# Reviewing a nanobody against Halobiforma ThiS

The starting design is a nanobody (VHH) that sits on a largely acidic face of its target, the sulfur carrier protein ThiS from Halobiforma. All structures and binding effects described here are computed, and none is measured.

Target sequence: MQLECVFFGPFRDAVGEKTVHHEVEADRDADRVTVGTLLADLEATYPDLEGELLADDGTATAGDTVVTVDERNVTHLDGLETELDPSSVVRMIPSVYGG

Starting design: QVQLQESGGGLVMTGGSLRLSCAVSGRTHSVYAMAWFRQAPGKEREFVSGMNWRVGSTYSADSVKDRFTISRDKTKNTVYLQMNSLKPEDTAVYYCAAAPYFPEDGYYDEGRYFYWGQGTQVTVSS

Predicted structure:
């Protein structure tokens, strides 16, 4: 599944560009892509994102990071369980004060 | 991209002990949850024990929590299931499962796990 991923501030610097069409492969048995699977795959793909998108315990997004799906904050959706489809646009917005 | 390989299954007598291992390979940095499930012939797959891989907290089904212990070795990227006081009803194929985030409100739900091993048979004889 290809997903449009948009990176702001330090995240944009970490990835090297603002917008990436990122390929995420679902396990054949699960056949399911969520915000959580996307963020984990992004951290594994881009070394400078490691530890920046998911909380250390993996239960939520990192404390200062805002993640939106189609302009809706995932905290108002199903959080990391929010399901994604190929038309989804995911934005990763870091804290402007912390960097 | 994450591969799971179970080992340690076999035949054991009632009252015996067995230790299962699950080696994690591939993109191991993306794993936050690990769990063991089991499926007996003719039954649905059920949760046995799980852990938050990063912080080490563990959870077990009530039916096994006094006898089974999940643990980890982060240096080997391996999770273990120590099974003691085994009973014939523990006979099943045991599966290792993993997820790229910890499903705090559904860690017992197989639908929350994204990566699965092939399974290892455990047979407990009388």
């Amino acid at each position: 599944m290809q997903l449009e991923c948009v990176f702001f501030g330090p995240f944009r610097d970490a990835v090297g560009e603002k917008t990436v069409h990122h390929e995420v492969e679902a396990d054949r048995d699960a056949d399911r892509v969520t915000v959580g699977t996307l963020l984990a795959d992004l951290e594994a793909t881009y070394p400078d994102l490691e530890g920046e998108l998911l909380a250390d315990d993996g239960t939520a997004t990192a404390g200062d990071t805002v993640v939106t799906v189609d302009e809706r904050n995932v905290t108002h959706l199903d959080g990391l369980e929010t399901e994604l489809d190929p038309s989804s646009v995911v934005r990763m917005i870091p804290s402007v004060y912390g960097g | 991209q994450v591969q799971l390989q179970e080992s340690g299954g076999g035949l054991v007598m009632t009252g015996g002990s067995l230790r299962l291992s699950c080696a994690v390979s591939g993109r191991t940095h993306s794993v936050y949850a690990m769990a063991w499930f089991r499926q007996a012939p003719g039954k649905e797959r059920e949760f046995v024990s799980g852990m938050n891989w990063r912080v080490g907290s563990t959870y077990s089904a009530d039916s096994v929590k006094d006898r089974f212990t999940i643990s980890r070795d982060k240096t080997k990227n391996t999770v273990y299931l120590q099974m003691n006081s085994l009973k014939p009803e523990d006979t099943a194929v045991y599966y290792c499962a993993a997820a790229p985030y910890f499903p705090e409100d559904g860690y017992y739900d197989e639908g929350r796990y994204f990566y699965w091993g092939q399974g290892t048979q455990v047979t407990v004889s009388s």

Residues are numbered sequentially along each chain, not by an antibody scheme.

In the binder's CDR3, Tyr101 hydrogen-bonds to target Thr34 and Glu81 and rests against Gly36 and Leu80. Binder Arg112 forms a salt bridge with the same glutamate, while binder Phe114 lies against target Asp27, Arg32 and Thr37. CDR1 reaches the target helix around Ala40, and CDR2 meets the loop at target Asp57. Each candidate is built on the working design, the best so far, and compared with it.

## Y32W/Y115L

In this model, Y32W/Y115L appears to leave the binder worse at binding the target. Binder Tyr32 lies against target Leu54, Asp57 and Gly58, and binder Tyr115 grazes target Asp27. The candidate has no dependable placement. Tryptophan may crowd the loop, but the two changes cannot be separated.

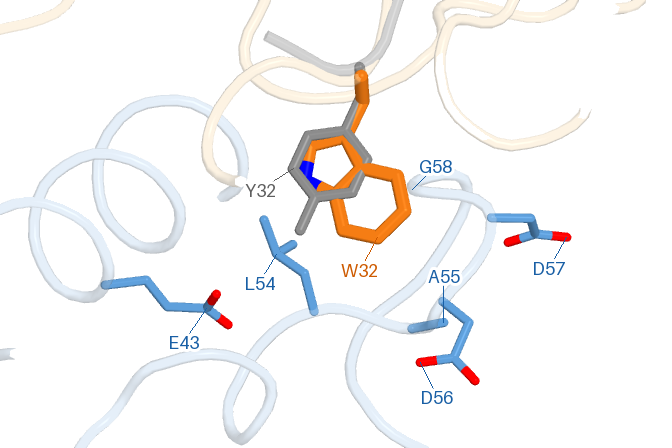
Y32W near target Leu54, Asp57 and Gly58, with the old side chain gray, the new one orange and target residues blue. These views use one predicted model apiece and draw its polar contacts as dashes; only those that persist from model to model count as bonds in the text.

## S30G/E104D/Y113A

Predicted binding under S30G/E104D/Y113A is impaired. Binder Ser30 touches target Ala40 and binder Glu104 touches target Thr59, while binder Tyr113 has no steady partner. All three side chains shrink, possibly giving up contact or loop support, and the binding position becomes uncertain.

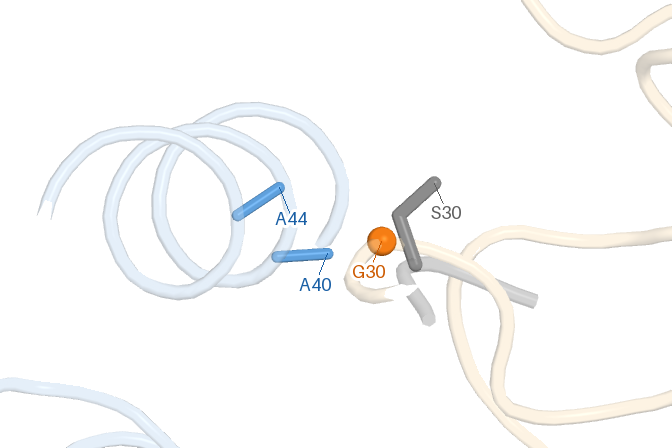
S30G near target Ala40 and Ala44.

## R112H/F114Y

R112H/F114Y leaves the modelled hold on the target looser. Histidine is shorter and usually less charged than binder Arg112, which pairs with target Glu81. Tyrosine adds a hydroxyl where binder Phe114 meets target Asp27, Arg32 and Thr37. Without a reliable pose, either change could be responsible.

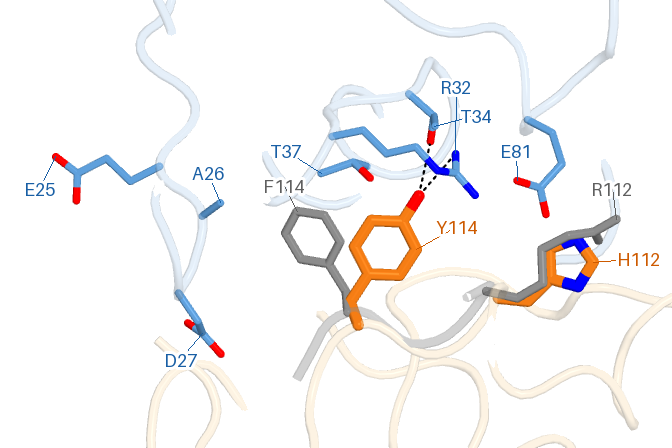
R112H/F114Y near target Asp27, Arg32, Thr37 and Glu81.

## R54K/Y115N

R54K/Y115N is predicted to improve binding greatly, and it becomes the working design. Binder Lys54 only brushes target Asp56, as the arginine did. Binder Asn115 skims target Arg28 and Asp29, whereas the tyrosine skimmed Asp27.

Elsewhere, binder Phe114 gains a backbone-to-backbone hydrogen bond with target Asp29, and binder Gln1 and Pro100 reach target Asp27 and Ala40, respectively. Binder Arg27 loses its hydrogen bond to the target Asp41 backbone, and binder Ser30 leaves target Ala40. A smaller residue at 115 may let CDR3 settle against the target loop, though neither change is tested alone.

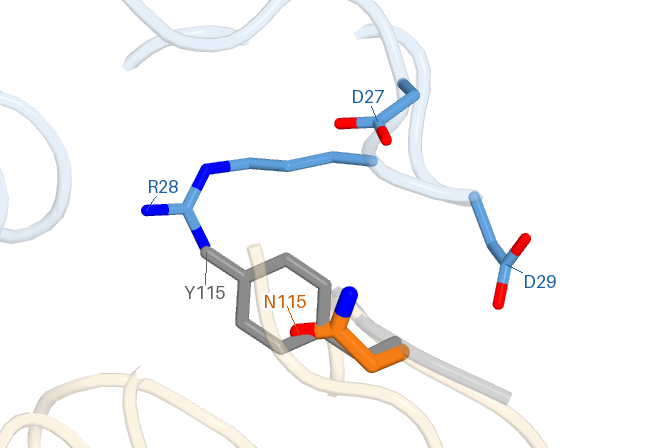
Y115N near target Asp27, Arg28 and Asp29.

## P100L/Y101F/P103V/R112M

Next to the working design, P100L/Y101F/P103V/R112M is expected to bind far worse. It removes the hydroxyl of binder Tyr101 and the charge of binder Arg112, both directed at target Glu81. It also replaces two loop-stiffening prolines, one resting on target Thr37 and Ala40. No clear pose emerges, plausibly because both polar pairing and loop shape suffer.

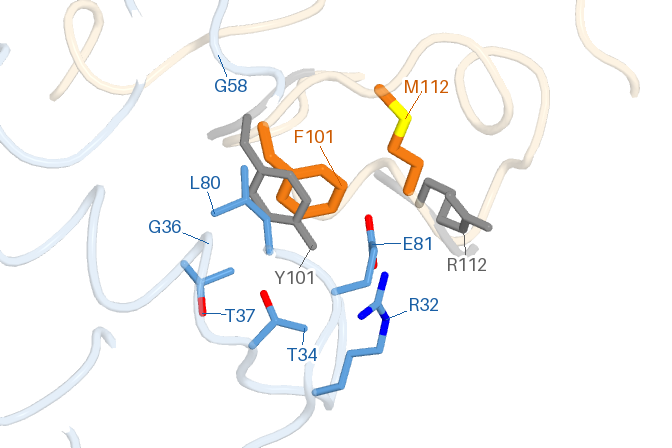
Y101F/R112M laid onto the earlier design's pose, near target Arg32, Thr34 and Glu81.

## H29Y/Y32T/P103S/G111R

The computed grip of H29Y/Y32T/P103S/G111R tightens, and all four changes are carried forward. Binder Tyr29 grazes target Ala40 as well as Ala44. Binder Thr32 keeps only the contact with target Gly58, and binder Ser103, like the proline, just reaches target Glu81. Binder Arg111 retains the backbone hydrogen bond to target Arg32 but brings a like charge close to it.

Binder Arg27 loses contact with target Ala44, and binder Phe114 loses a backbone hydrogen bond to target Ala30. These contacts do not explain the gain, although added positive charge may suit an acidic target.

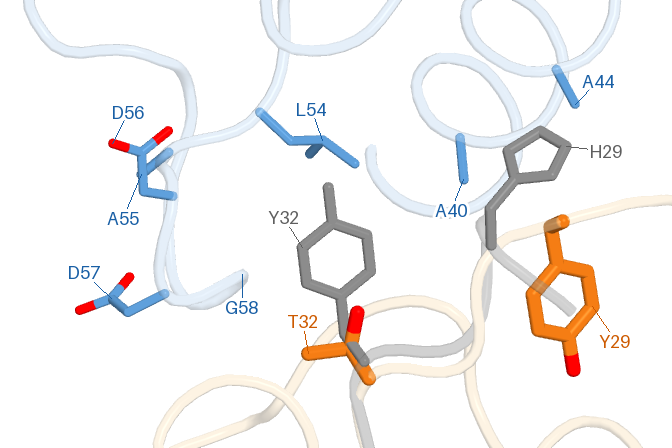
H29Y/Y32T near target Ala40, Ala44, Leu54, Asp57 and Gly58.

## S57E/R112H

In this model, S57E/R112H appears to leave binding about the same, so the working design stays. Binder position 57 has no steady contact before or after. Binder His112 trades the salt bridge to target Glu81 for a hydrogen bond and removes a like charge near target Arg32, effects that may cancel. Binder Trp116 also loses contact with target Asp29.

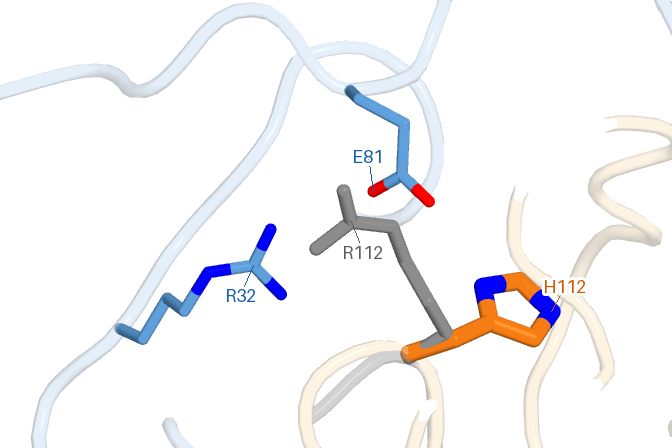
R112H near target Arg32 and Glu81.

## S57E/G106S

Predicted binding under S57E/G106S is severely impaired. Binder Glu57 again finds no partner, while binder Ser106 gains a hydrogen bond to target Glu81 that the glycine lacked. The contacts do not account for the loss. Since S57E is tolerated alongside R112H, the loop may need glycine's flexibility at 106.

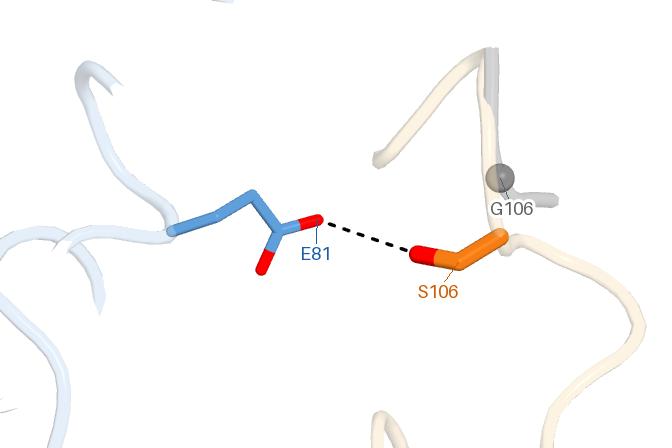
G106S near target Glu81.

## P100V/Y101L/N115S

P100V/Y101L/N115S leaves the modelled hold much looser. Binder Pro100 loses its rigid ring beside target Thr37 and Ala40, and binder Leu101 cannot reproduce the tyrosine's hydrogen bonds to target Thr34 and Glu81. Binder Asn115, which by now hydrogen-bonds to target Asp27, is shortened. The pose is unresolved, so any of these could matter.

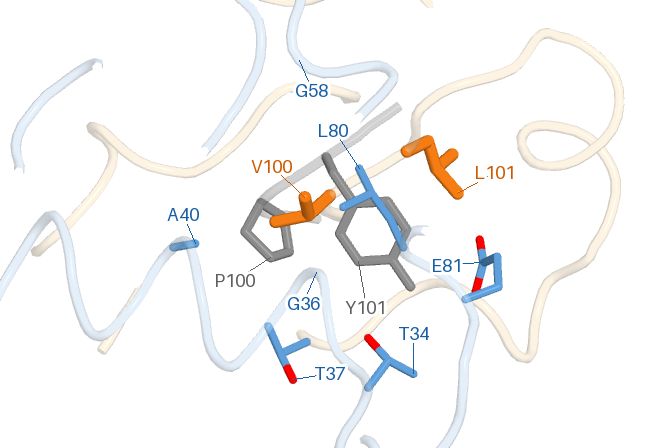
P100V/Y101L laid onto the earlier design's pose, near target Thr34, Thr37, Ala40 and Glu81.

## N52V/R112K

N52V/R112K is predicted to reduce binding sharply. Valine's side chain cannot make the hydrogen bond from binder Asn52 to the target Asp57 backbone, while binder Lys112 keeps a positive charge for target Glu81. This suggests the loss of asparagine matters more, but no trustworthy placement confirms it.

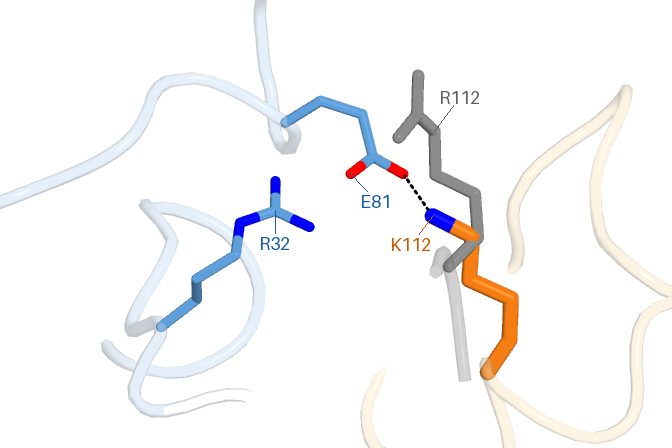
R112K near target Arg32 and Glu81.

## Y101R/F114W

Next to the working design, Y101R/F114W is expected to bind much worse, with no settled pose. Binder Arg101 could pair with target Glu81, but lacks the ring that rests on target Gly36 and Leu80. Tryptophan may also be too large where binder Phe114 fits against target Ala30, Arg32 and Thr37.

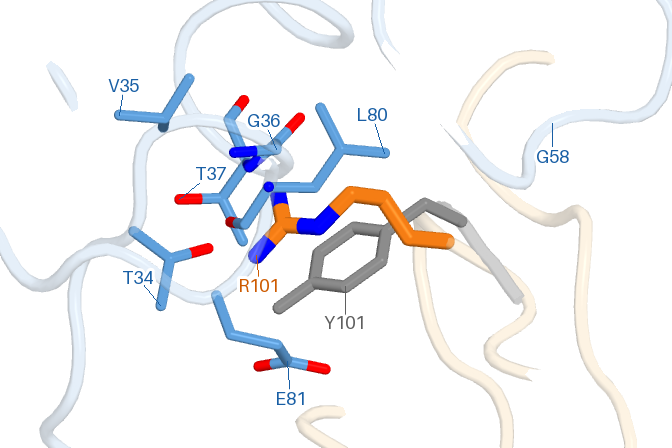
Y101R laid onto the earlier design's pose, near target Thr34, Gly36, Leu80 and Glu81.

## N52K/S103R

The computed grip of N52K/S103R loosens greatly, and its placement is unclear. Long, positive side chains replace binder Asn52, bonded to the target Asp57 backbone, and binder Ser103, at the edge of target Glu81. Opposite charge evidently does not suffice here, perhaps because these sites favor short residues.

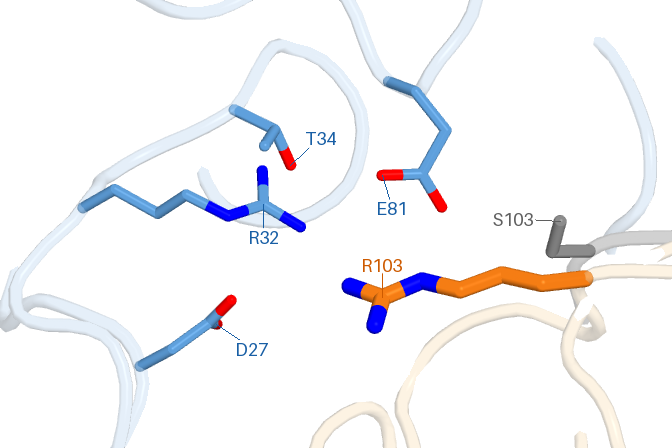
S103R near target Asp27, Arg32, Thr34 and Glu81.

## T28I/V55T/F114S/N115Y

In this model, T28I/V55T/F114S/N115Y appears to leave the binder far worse at binding. Binder Thr28 only skims the target helix, and binder Val55 touches target Asp57. Losing the binder Phe114 ring beside target Arg32 and Thr37, along with the amide that binder Asn115 offers target Asp27, looks costlier. With no reliable pose, that remains an inference.

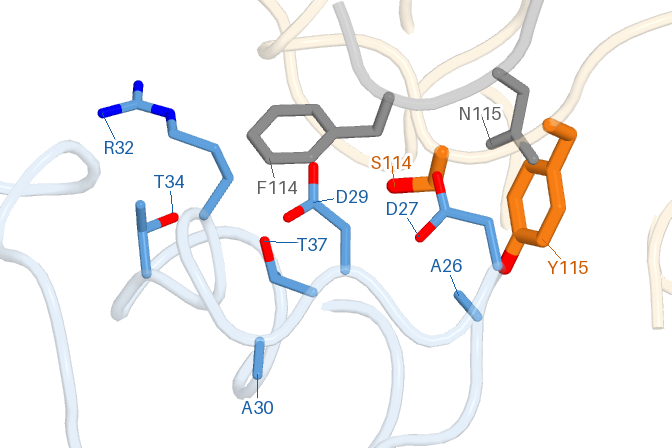
F114S/N115Y near target Asp27, Ala30, Arg32 and Thr37.

## V55H/Y101R

Predicted binding under V55H/Y101R is heavily impaired, and the pose is uncertain. Histidine adds bulk where binder Val55 meets target Asp57, and arginine again displaces binder Tyr101 from target Thr34 and Glu81. Two large losses with Y101R cast suspicion on it, without clearing its partners.

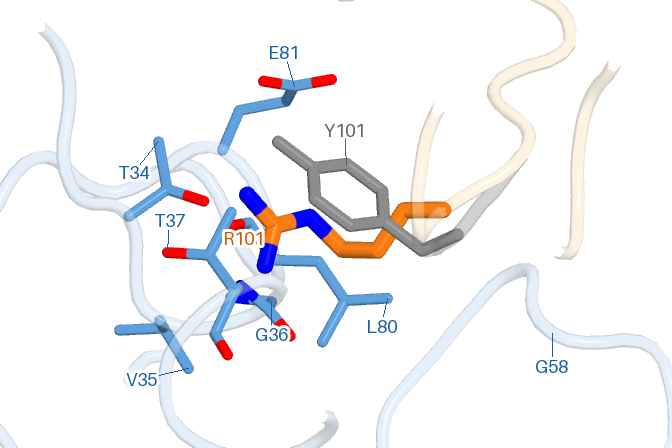
Y101R laid onto the earlier design's pose, near target Thr34, Thr37, Leu80 and Glu81.

## V55E/Y113A

V55E/Y113A leaves the modelled hold far looser, with no dependable placement. A glutamate at binder position 55 would face target Asp57 and probably repel it. Binder Tyr113 only grazes target Ala30, but it may support CDR3, since both candidates carrying Y113A lose ground.

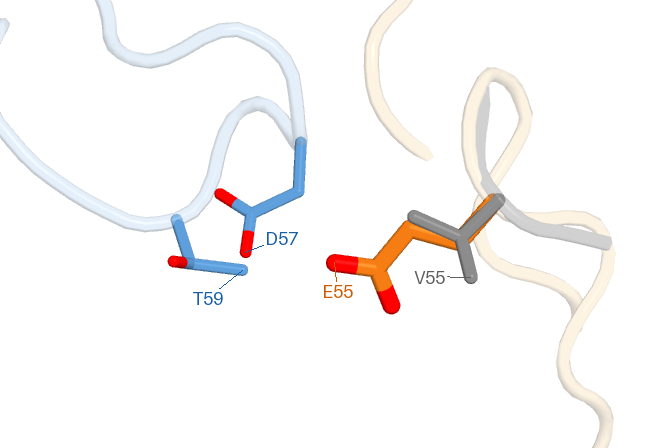
V55E laid onto the earlier design's pose, near target Asp57 and Thr59.

## Y101F/N115R

Y101F/N115R is predicted to reduce binding greatly, leaving the pose unresolved. Binder Phe101 keeps the ring but lacks the hydroxyl for target Thr34 and Glu81. Arginine replaces the compact binder Asn115 beside target Asp27. The hydroxyl may be important, though bulk at 115 could also hurt.

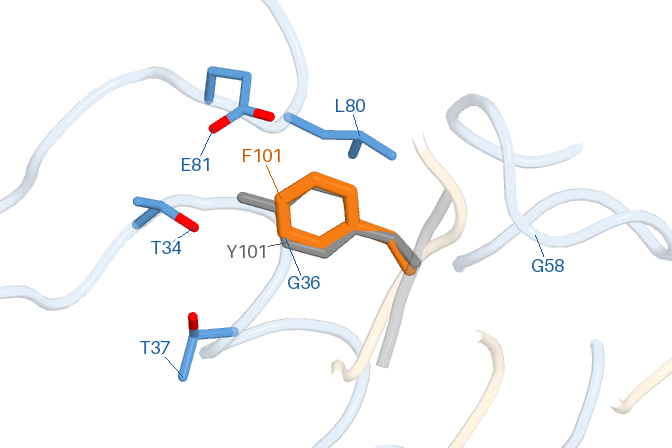
Y101F near target Thr34, Gly36, Leu80 and Glu81.

## Y108S/D109N/R112H

Next to the working design, Y108S/D109N/R112H is expected to bind better, and it is adopted. Binder positions 108 and 109 have no steady target contact before or after. Binder His112 again replaces the salt bridge to target Glu81 with a hydrogen bond and removes a like charge near target Arg32. Binder Ser103 now hydrogen-bonds to that glutamate too. R112H brings no gain alongside S57E, so altered loop shape or the removal of binder Asp109's negative charge may contribute here.

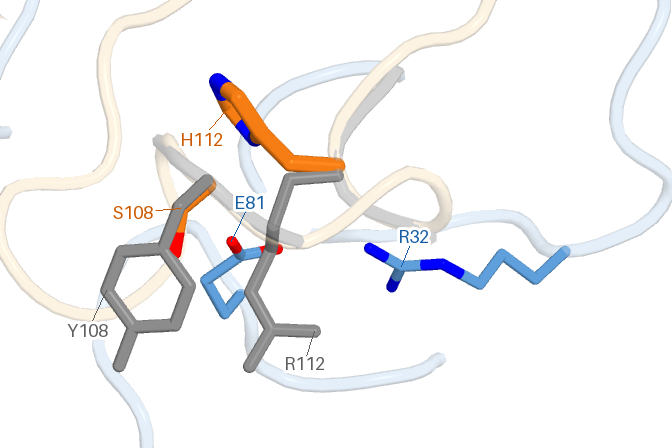
Y108S/R112H with target Arg32 and Glu81.

## The resulting design

The best design overall carries H29Y/Y32T/R54K/P103S/Y108S/D109N/G111R/R112H/Y115N. It is predicted to bind far better than the starting design, with a confidently modelled interface.

Final design: QVQLQESGGGLVMTGGSLRLSCAVSGRTYSVTAMAWFRQAPGKEREFVSGMNWKVGSTYSADSVKDRFTISRDKTKNTVYLQMNSLKPEDTAVYYCAAAPYFSEDGYSNERHYFNWGQGTQVTVSS

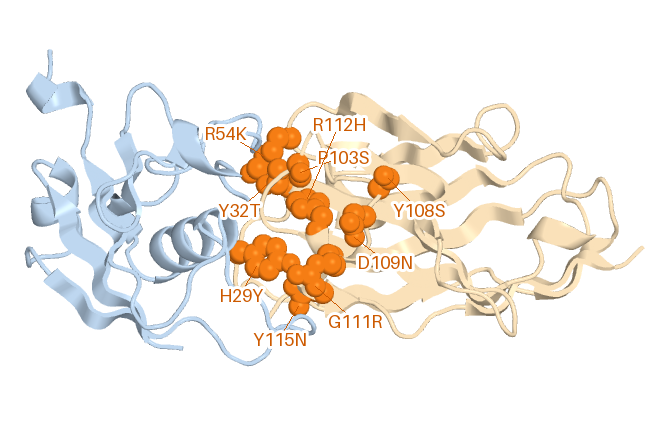
The final complex, with the target pale blue, the binder pale orange and side chains that differ from the start as orange spheres.

## What this target wants

The predictions favor hydrogen-bond donors around target Glu81, supplied by binder Tyr101, Ser103 and His112. A salt bridge from position 112 appears dispensable. Tyrosine suits 101 because it combines a hydroxyl for target Thr34 and Glu81 with a ring for target Gly36 and Leu80. Beside it, binder Pro100 covers target Thr37 and Ala40.

On one flank, the predictions favor phenylalanine at binder 114, against target Arg28, Arg32 and Thr37, followed by a compact asparagine at 115. Backbone hydrogen bonds join binder Phe114 and Trp116 to target Asp29. Binder Arg111 bonds through its backbone to target Arg32 and forms a salt bridge with target Glu83.

On the other flank, they favor a short polar Asn52 and a small nonpolar Val55 on the binder, facing target Asp57. A backbone hydrogen bond ties binder Phe102 to target Gly58.

The predictions argue against replacing binder Asn52, Val55, Pro100, Tyr101, Gly106, Tyr113 or Phe114, and especially against an acid facing target Asp57. Positive charge is no dependable substitute for fit. Because every candidate combines changes, these preferences are inferred from patterns rather than from single substitutions.